# Mutating a minibinder against a bacterial peptidase C39-like protein

The target is a bacterial peptidase C39-like domain-containing protein.

Target sequence: MLTDFNSSDLTPEFSEVPEINDSNDLITEVPQTIEIIDGQECVVIGDVEGTADFSHLQGDNPFGYQGTCGLCSCENILDSFGIQVSEADVVKYAIENDLCFEGDPISGDDPGMLGGTTVDGQAQILTDLGVPAHGETGQTLEDLAADIENGNGVIAEVDAGVIWNDPNSSGNGQANHAIVVSGVVRDPATGEIEGFYVNDSGTGEAGKFYDAATFEEAWTNTGGNCVVTDVVRP

Starting binder: MEIPYFDFLDEDPSDEDFVEFLRRRKKKGGVAIVPRVDDDGEIYYQVIVFNPDYPGDIQAQTFDTKEEAEAYAEAELAR

Structure prediction before any mutation:
């Protein structure tokens, strides 16, 4: 604490300033590790493990909504940003605010369609629940990488038939599934994007690597649509 | 082949019973047949397909007859 009348000294707040990065150090708040992928050292940027801890298989809600990939992706982002919600909490919010495809599985509505969202709906849910966010279209892998490297949360809209390599799940060249992107992998010698880490509520797998070619086909070629948070992970 | 049924017509199930059925069944994979009644009082059959490799990928299709539903369900189980 600085003294009250020491005008040549900064206030206690200035002398207690948080860690200052004005030395142009590498951004240290976003985790960065070296991993071996296919026998090659790669740079991994993003809190892959911390984000994966909040992912789970979709469909755990009292409404019978099983098409909740977008809502579970919102939940994963909210939880990873320190806003503790369950899938059930997010589904209830979406129903009450008309932010998902609604119906009644008891009356015969298809449970796999219920809970479906748009990019704008996902962004609105995040914003309403405390993580300002917006939708983007036409994005490239480098745009996606930049968001991850900056520490933003990202939900990508993909063709599940491509990402799962299962034509029975195909969006026929259109996005039909939402995933959380938590990390980017770069070749340290060239800087080229090798791929991304993903949490996928449709499989229940978290922290899973997908190479750049798969992401190009599943995501870029289906419109490059995503939700990006306006704030960075704490 | 024995295909599980969730029968709304005979058991008078609650919303919670069907929701719990979905939660439990998706982890097992396979198919289930759900007899339904339409607005005209006629019985039809919903086949719900659960994908064990992608448990969040649940699909449903309806059929006018039990025989059509069972044939579809058997085909999906063989997939």

All structures and outcomes here are computed predictions, not laboratory measurements.

Mutant 1. With Phe8 to Leu, Phe18 to Tyr and Arg36 to His, the modelled binder is seemingly stronger than the starting design. Leu8, in a loop, packs against target Ile106, which Phe8 only grazed. Tyr18, in the first helix, stays on target Pro105 and Ile106. His36, in the first strand, keeps touching target Gly108 but loses arginine's hydrogen bonds to the Pro105 and Ile106 backbone. Better hydrophobic packing may outweigh that loss. All three mutations enter the running best.

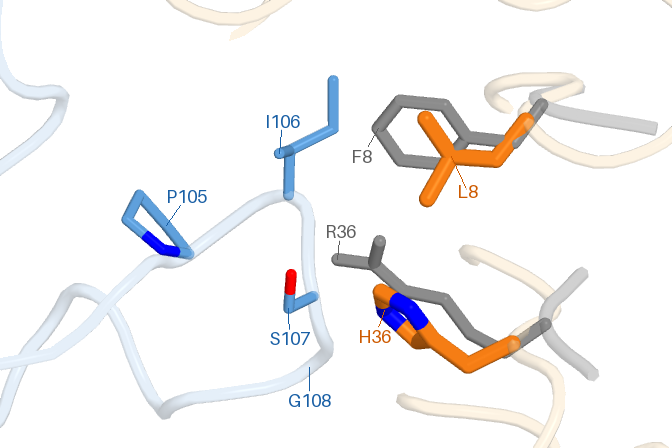
Arg36 to His and Phe8 to Leu beside target Pro105 to Gly108, with old side chains gray, new ones orange and target residues blue. The close-ups each come from a single predicted structure, whose polar contacts are dashed; the text follows the consensus of the predictions, so the two can differ.

Mutant 2. With Tyr18 to Gln and Tyr54 to Phe in place, the binder is predicted to bind far worse. No reliable binding arrangement emerges. Gln18 removes the ring that lay on target Pro105 and Ile106, while Phe54 drops the hydroxyl from a loop residue that hydrogen-bonded to the backbone of target Trp164. Either loss could be responsible.

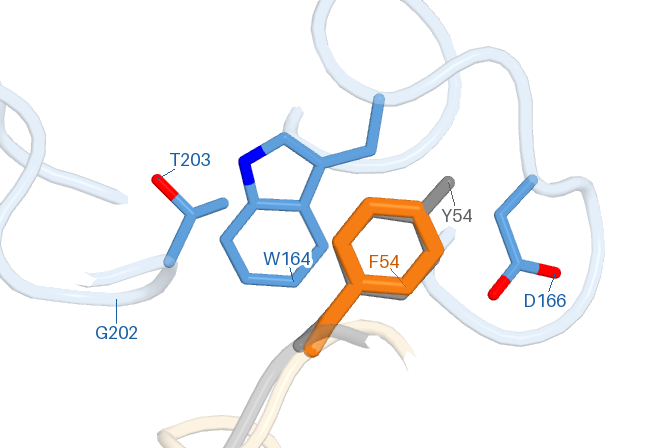
Tyr54 to Phe, with target Trp164, Asp166, Gly202 and Thr203.

Mutant 3. Ser14 to Tyr, Ile48 to Gly and Pro55 to Glu give a much looser predicted hold than the running best. The binder's placement is again uncertain. Ser14 and Ile48 hardly reached the target, but Pro55 rested on target Leu57 and Thr203. Glutamate may unsettle that loop, and glycine at 48 may weaken the binder's second strand.

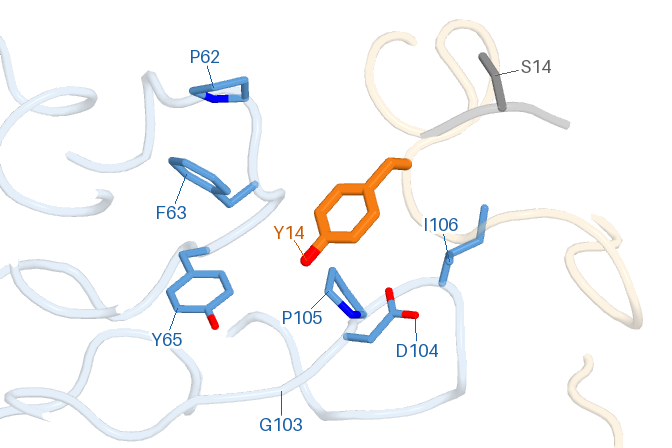
Ser14 to Tyr, overlaid on the earlier design's pose, near target Pro62, Phe63, Pro105 and Ile106.

Mutant 4. Carrying Pro13 to Val and Asp57 to Asn, the computed complex appears more stable than the running best. Val13 makes no lasting target contact, and Asn57, like the aspartate, packs on target Trp164 and hydrogen-bonds to Ser169. These loop positions do not explain the gain directly, although binder Asp15 and Leu22 recover packing on target Ile106 and Pro111, respectively. Both mutations are kept.

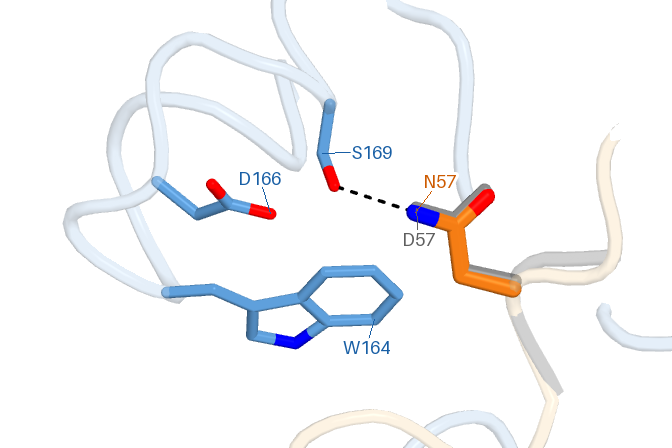
Asp57 to Asn, with target Trp164, Asp166 and Ser169.

Mutant 5. The variant with Val19 to Ile and Pro55 to Asn, modelled with the target, is seemingly a weaker binder. Ile19, in the first helix, adds target Phe63 to valine's contacts with Pro62 and Gly64. Asn55, however, leaves target Leu57 and Thr203 for Trp164, and binder Gly56 loses its backbone hydrogen bond to target Gln58. Proline's rigid ring may help position this loop.

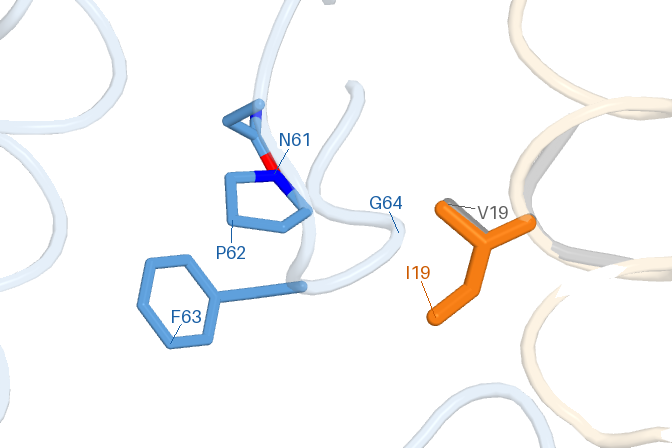
Val19 to Ile, with target Asn61, Pro62, Phe63 and Gly64.

Mutant 6. With Lys26 to Thr and Gln46 to Asn, predicted binding is far worse. Lys26 reached from the first helix to pack on target Leu57 and hydrogen-bond to Gln66 and the Gln58 backbone. The shorter threonine keeps only the Gln66 bond. Asn46, in the second strand, still bonds to the backbone of target Gly108, so lysine's lost reach is the likelier cause.

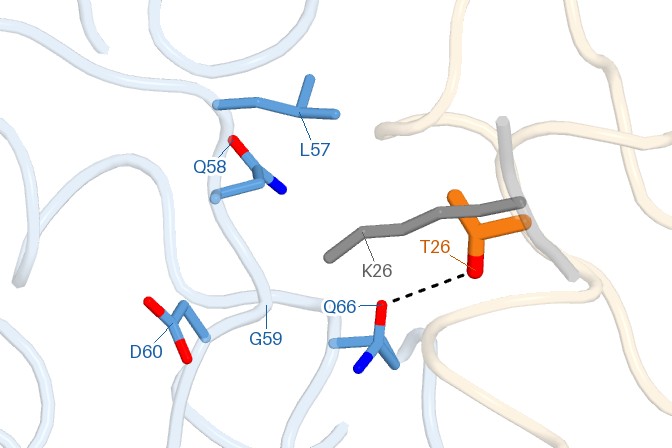
Lys26 to Thr, with target Leu57, Gln58, Asp60 and Gln66.

Mutant 7. Judged against the running best, Asp15 to Asn, Leu22 to Phe, Tyr54 to Glu and Pro55 to Leu greatly loosen the predicted hold. The model cannot place this binder with confidence. Phenylalanine may crowd the space Leu22 filled against target Gln66 and Pro111. Glu54 replaces a ring that lay on target Trp164 and Asp166 with a charge that Asp166 could repel.

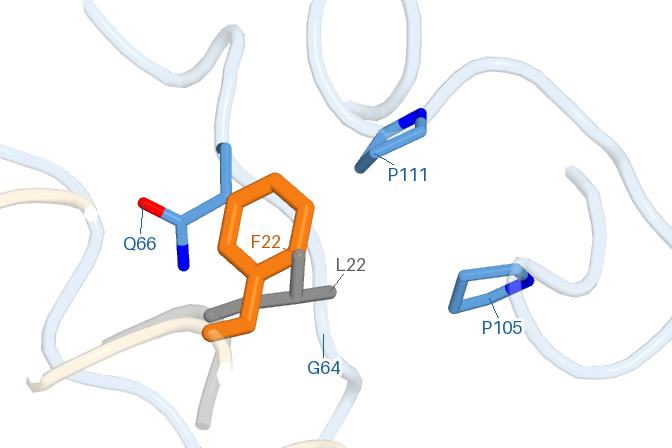
Leu22 to Phe, overlaid on the earlier design's pose, with target Gly64, Gln66, Pro105 and Pro111.

Mutant 8. Carrying Arg23 to Lys, Lys26 to Gly, Ala60 to Met and Arg79 to Asp, the modelled complex appears much less stable. Lys23 preserves arginine's salt bridge to target Asp60, and Met60, in the third strand, still touches target Asp110. Gly26, though, forfeits lysine's hydrogen bonds and scarcely meets target Leu57, while Asp79 loses the terminal arginine's bond to target Asn168. Glycine may also destabilize the helix.

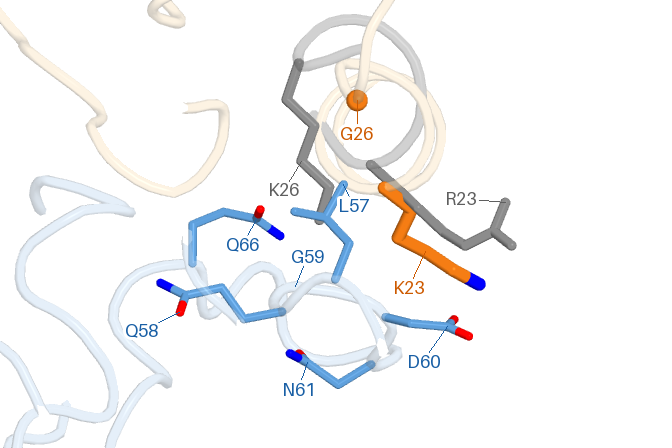
Arg23 to Lys and Lys26 to Gly, with target Leu57, Gln58, Asp60 and Gln66.

Mutant 9. With Asp15 to Asn, Leu22 to Ile, Arg23 to Met and Gly56 to Ala, the modelled binder is seemingly far weaker. Asn15 stays on target Ile106, but Ile22 no longer reaches target Pro111. Met23 lies along target Leu57 to Asp60 and, being uncharged, cannot form the salt bridge. Ala56 keeps the backbone bond to target Gly202 but loses the one to Gln58, perhaps because its methyl group prevents a close approach.

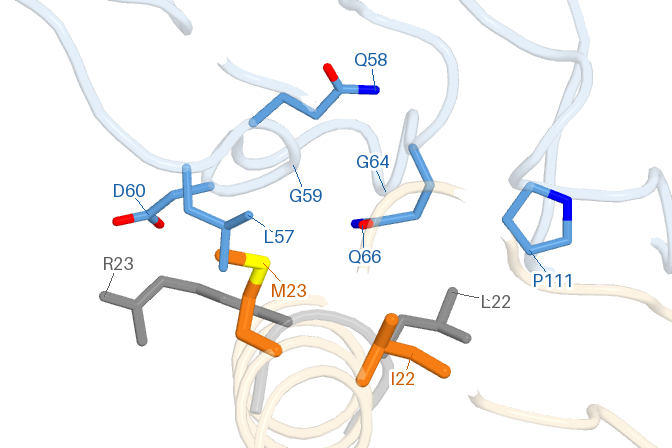
Arg23 to Met and Leu22 to Ile, with target Leu57, Asp60, Gln66 and Pro111.

Mutant 10. With Asp15 to Glu, Gly56 to Glu and Arg79 to Lys in place, the binder is expected to bind much worse. Glu15 still touches target Ile106, while Lys79 lets go of target Asn168. Glu56 hydrogen-bonds to target Gln58 and packs on Cys69, Trp164 and His177, but the backbone pairing with Gly202 disappears. Binder Lys26 also loses target Leu57 and Gln58, suggesting that the added bulk disturbs its surroundings.

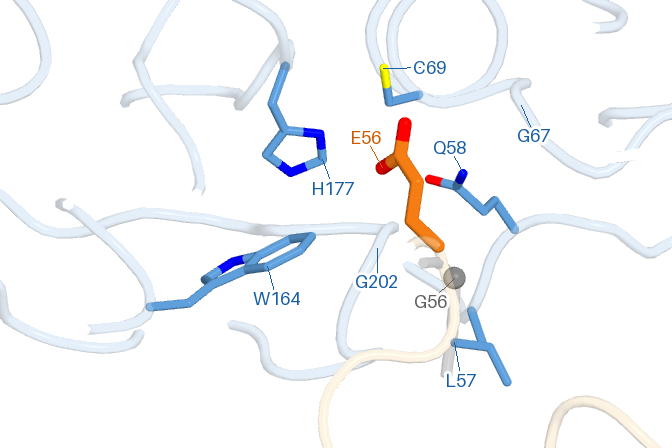
Gly56 to Glu, with target Gln58, Cys69, Trp164, His177 and Gly202.

Mutant 11. Arg23 to Trp, Lys26 to Tyr and Ala60 to Tyr leave the predicted hold far looser than that of the running best. No dependable model of the complex results. The rings at 23 and 26 remove positive charges near target Asp60, and all three may be too bulky for their sites.

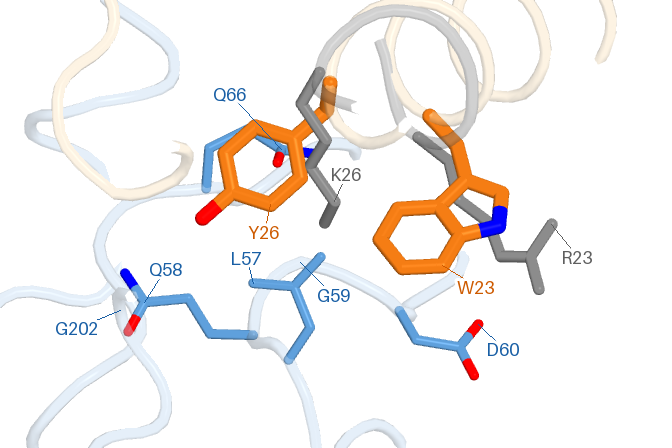
Lys26 to Tyr and Arg23 to Trp, with target Leu57, Gln58, Asp60 and Gln66.

Mutant 12. Carrying Lys26 to Arg and Ala60 to Tyr, the computed complex appears far less stable. Arg26 keeps the charge and the bond to the target Gln58 backbone, but loses Leu57 and Gln66. Tyr60 stays on target Asp110 and adds a bond to the Gly108 backbone, while binder Gly56 loses its bond to Gln58. Charge alone may not suffice at 26, though the tyrosine could also be responsible.

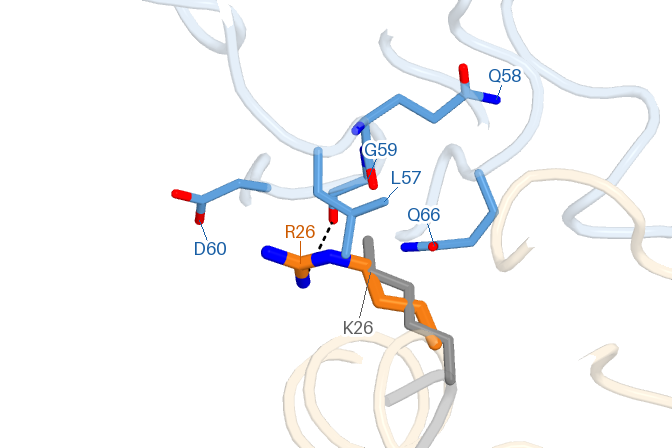
Lys26 to Arg, with target Leu57, Gln58, Asp60 and Gln66.

Mutant 13. The variant with Asp15 to Trp, Tyr44 to Gln and Gly56 to Ala is seemingly a much weaker binder in the model. Trp15 extends beyond target Ile106 to Pro62, Phe63 and Pro105, but binder Tyr18, Val19 and Leu22 each lose packing, as though the helix were displaced. Gln44 gives up tyrosine's faint touch on target Ser107 and Gly108, and Ala56 again loses the bond to target Gln58.

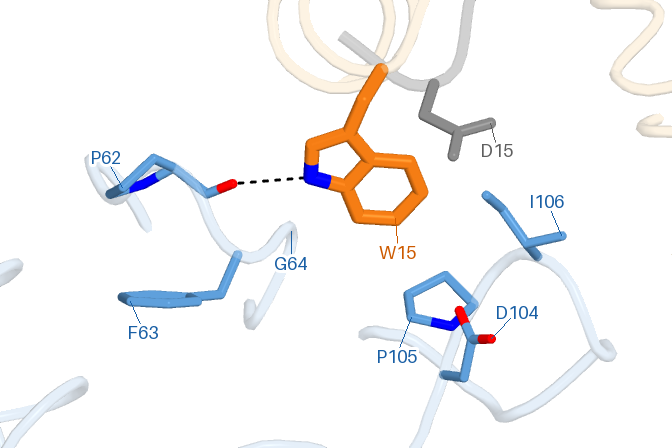
Asp15 to Trp, with target Pro62, Phe63, Pro105 and Ile106.

Mutant 14. With Glu11 to Asp, Ser14 to Asp and Asn57 to Asp, the binder is predicted to bind about the same. Loop positions 11 and 14 have no lasting target contact before or after, and Asp57 meets target Trp164 and Ser169 just as asparagine did. This hints that asparagine was not the source of the gain in mutant 4. The running best stays unchanged.

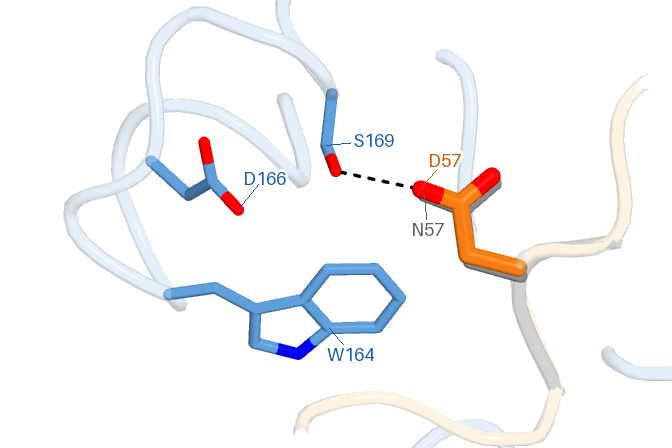
Asn57 to Asp, with target Trp164, Asp166 and Ser169.

Mutant 15. Judged against the running best, Asp12 to Glu, Tyr44 to Phe, Ile48 to Leu and Asp53 to Glu give a firmer predicted hold. In the second strand, Phe44 and Leu48 pack on target Gly108 and Pro111, respectively, which their predecessors only brushed. Binder His36 gains target Ser107. Glu12 makes no steady contact and Glu53 just grazes target Thr203, so closer nonpolar packing is the likeliest explanation. All four mutations are kept.

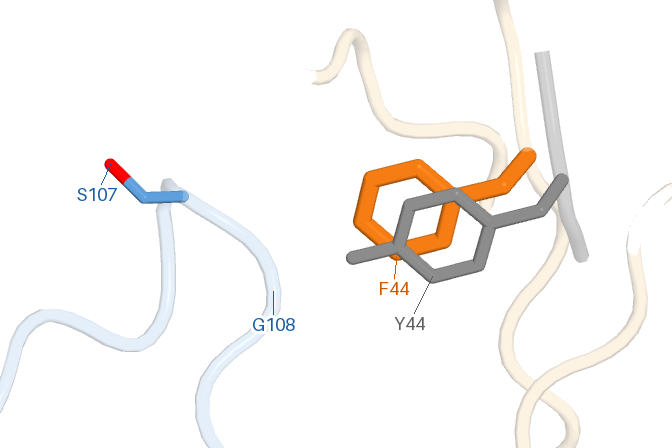
Tyr44 to Phe, with target Ser107 and Gly108.

Mutant 15 is the best design overall. It combines the mutations of mutants 1, 4 and 15, has a confidently modelled interface, and is predicted to bind far better than the starting design.

Final binder: MEIPYFDLLDEEVSDEDYVEFLRRRKKKGGVAIVPHVDDDGEIFYQVLVFNPEYPGNIQAQTFDTKEEAEAYAEAELAR

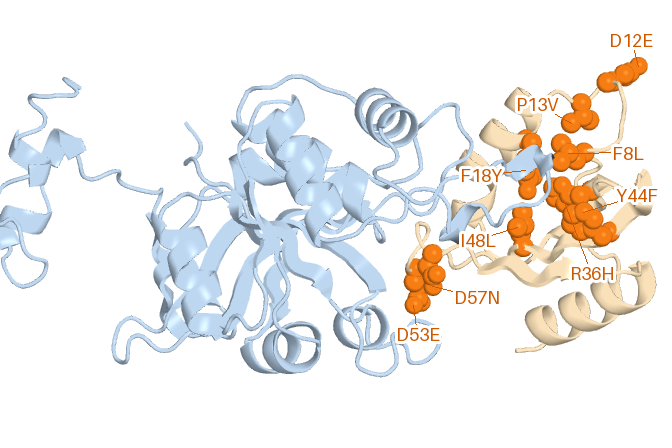
The final complex, with the target pale blue, the binder pale orange and side chains that differ from the start as orange spheres.

Because mutations always came in groups, what this target wants at any single position is an inference. On the target stretch from Pro105 to Pro111, the predictions favor close, mostly nonpolar packing from binder Leu8, Tyr18, Leu22, Phe44 and Leu48, with His36 and Gln46 hydrogen-bonding to the target backbone. In the first helix, they favor a positive charge at 23 facing target Asp60, and lysine at 26, whose slender chain and terminal amine engage target Leu57, Gln58 and Gln66.

In the binder's loop, they favor Tyr54 against target Trp164, a rigid Pro55 against target Leu57 and Thr203, and Gly56, whose backbone bonds to target Gln58 and Gly202. Either asparagine or aspartate appears to serve at 57. The predictions argue against replacing Lys26, Tyr54 or Pro55, adding a side chain at 56, or placing large rings at 15, 22, 23 or 60, where any new contacts may come at the expense of the existing fit.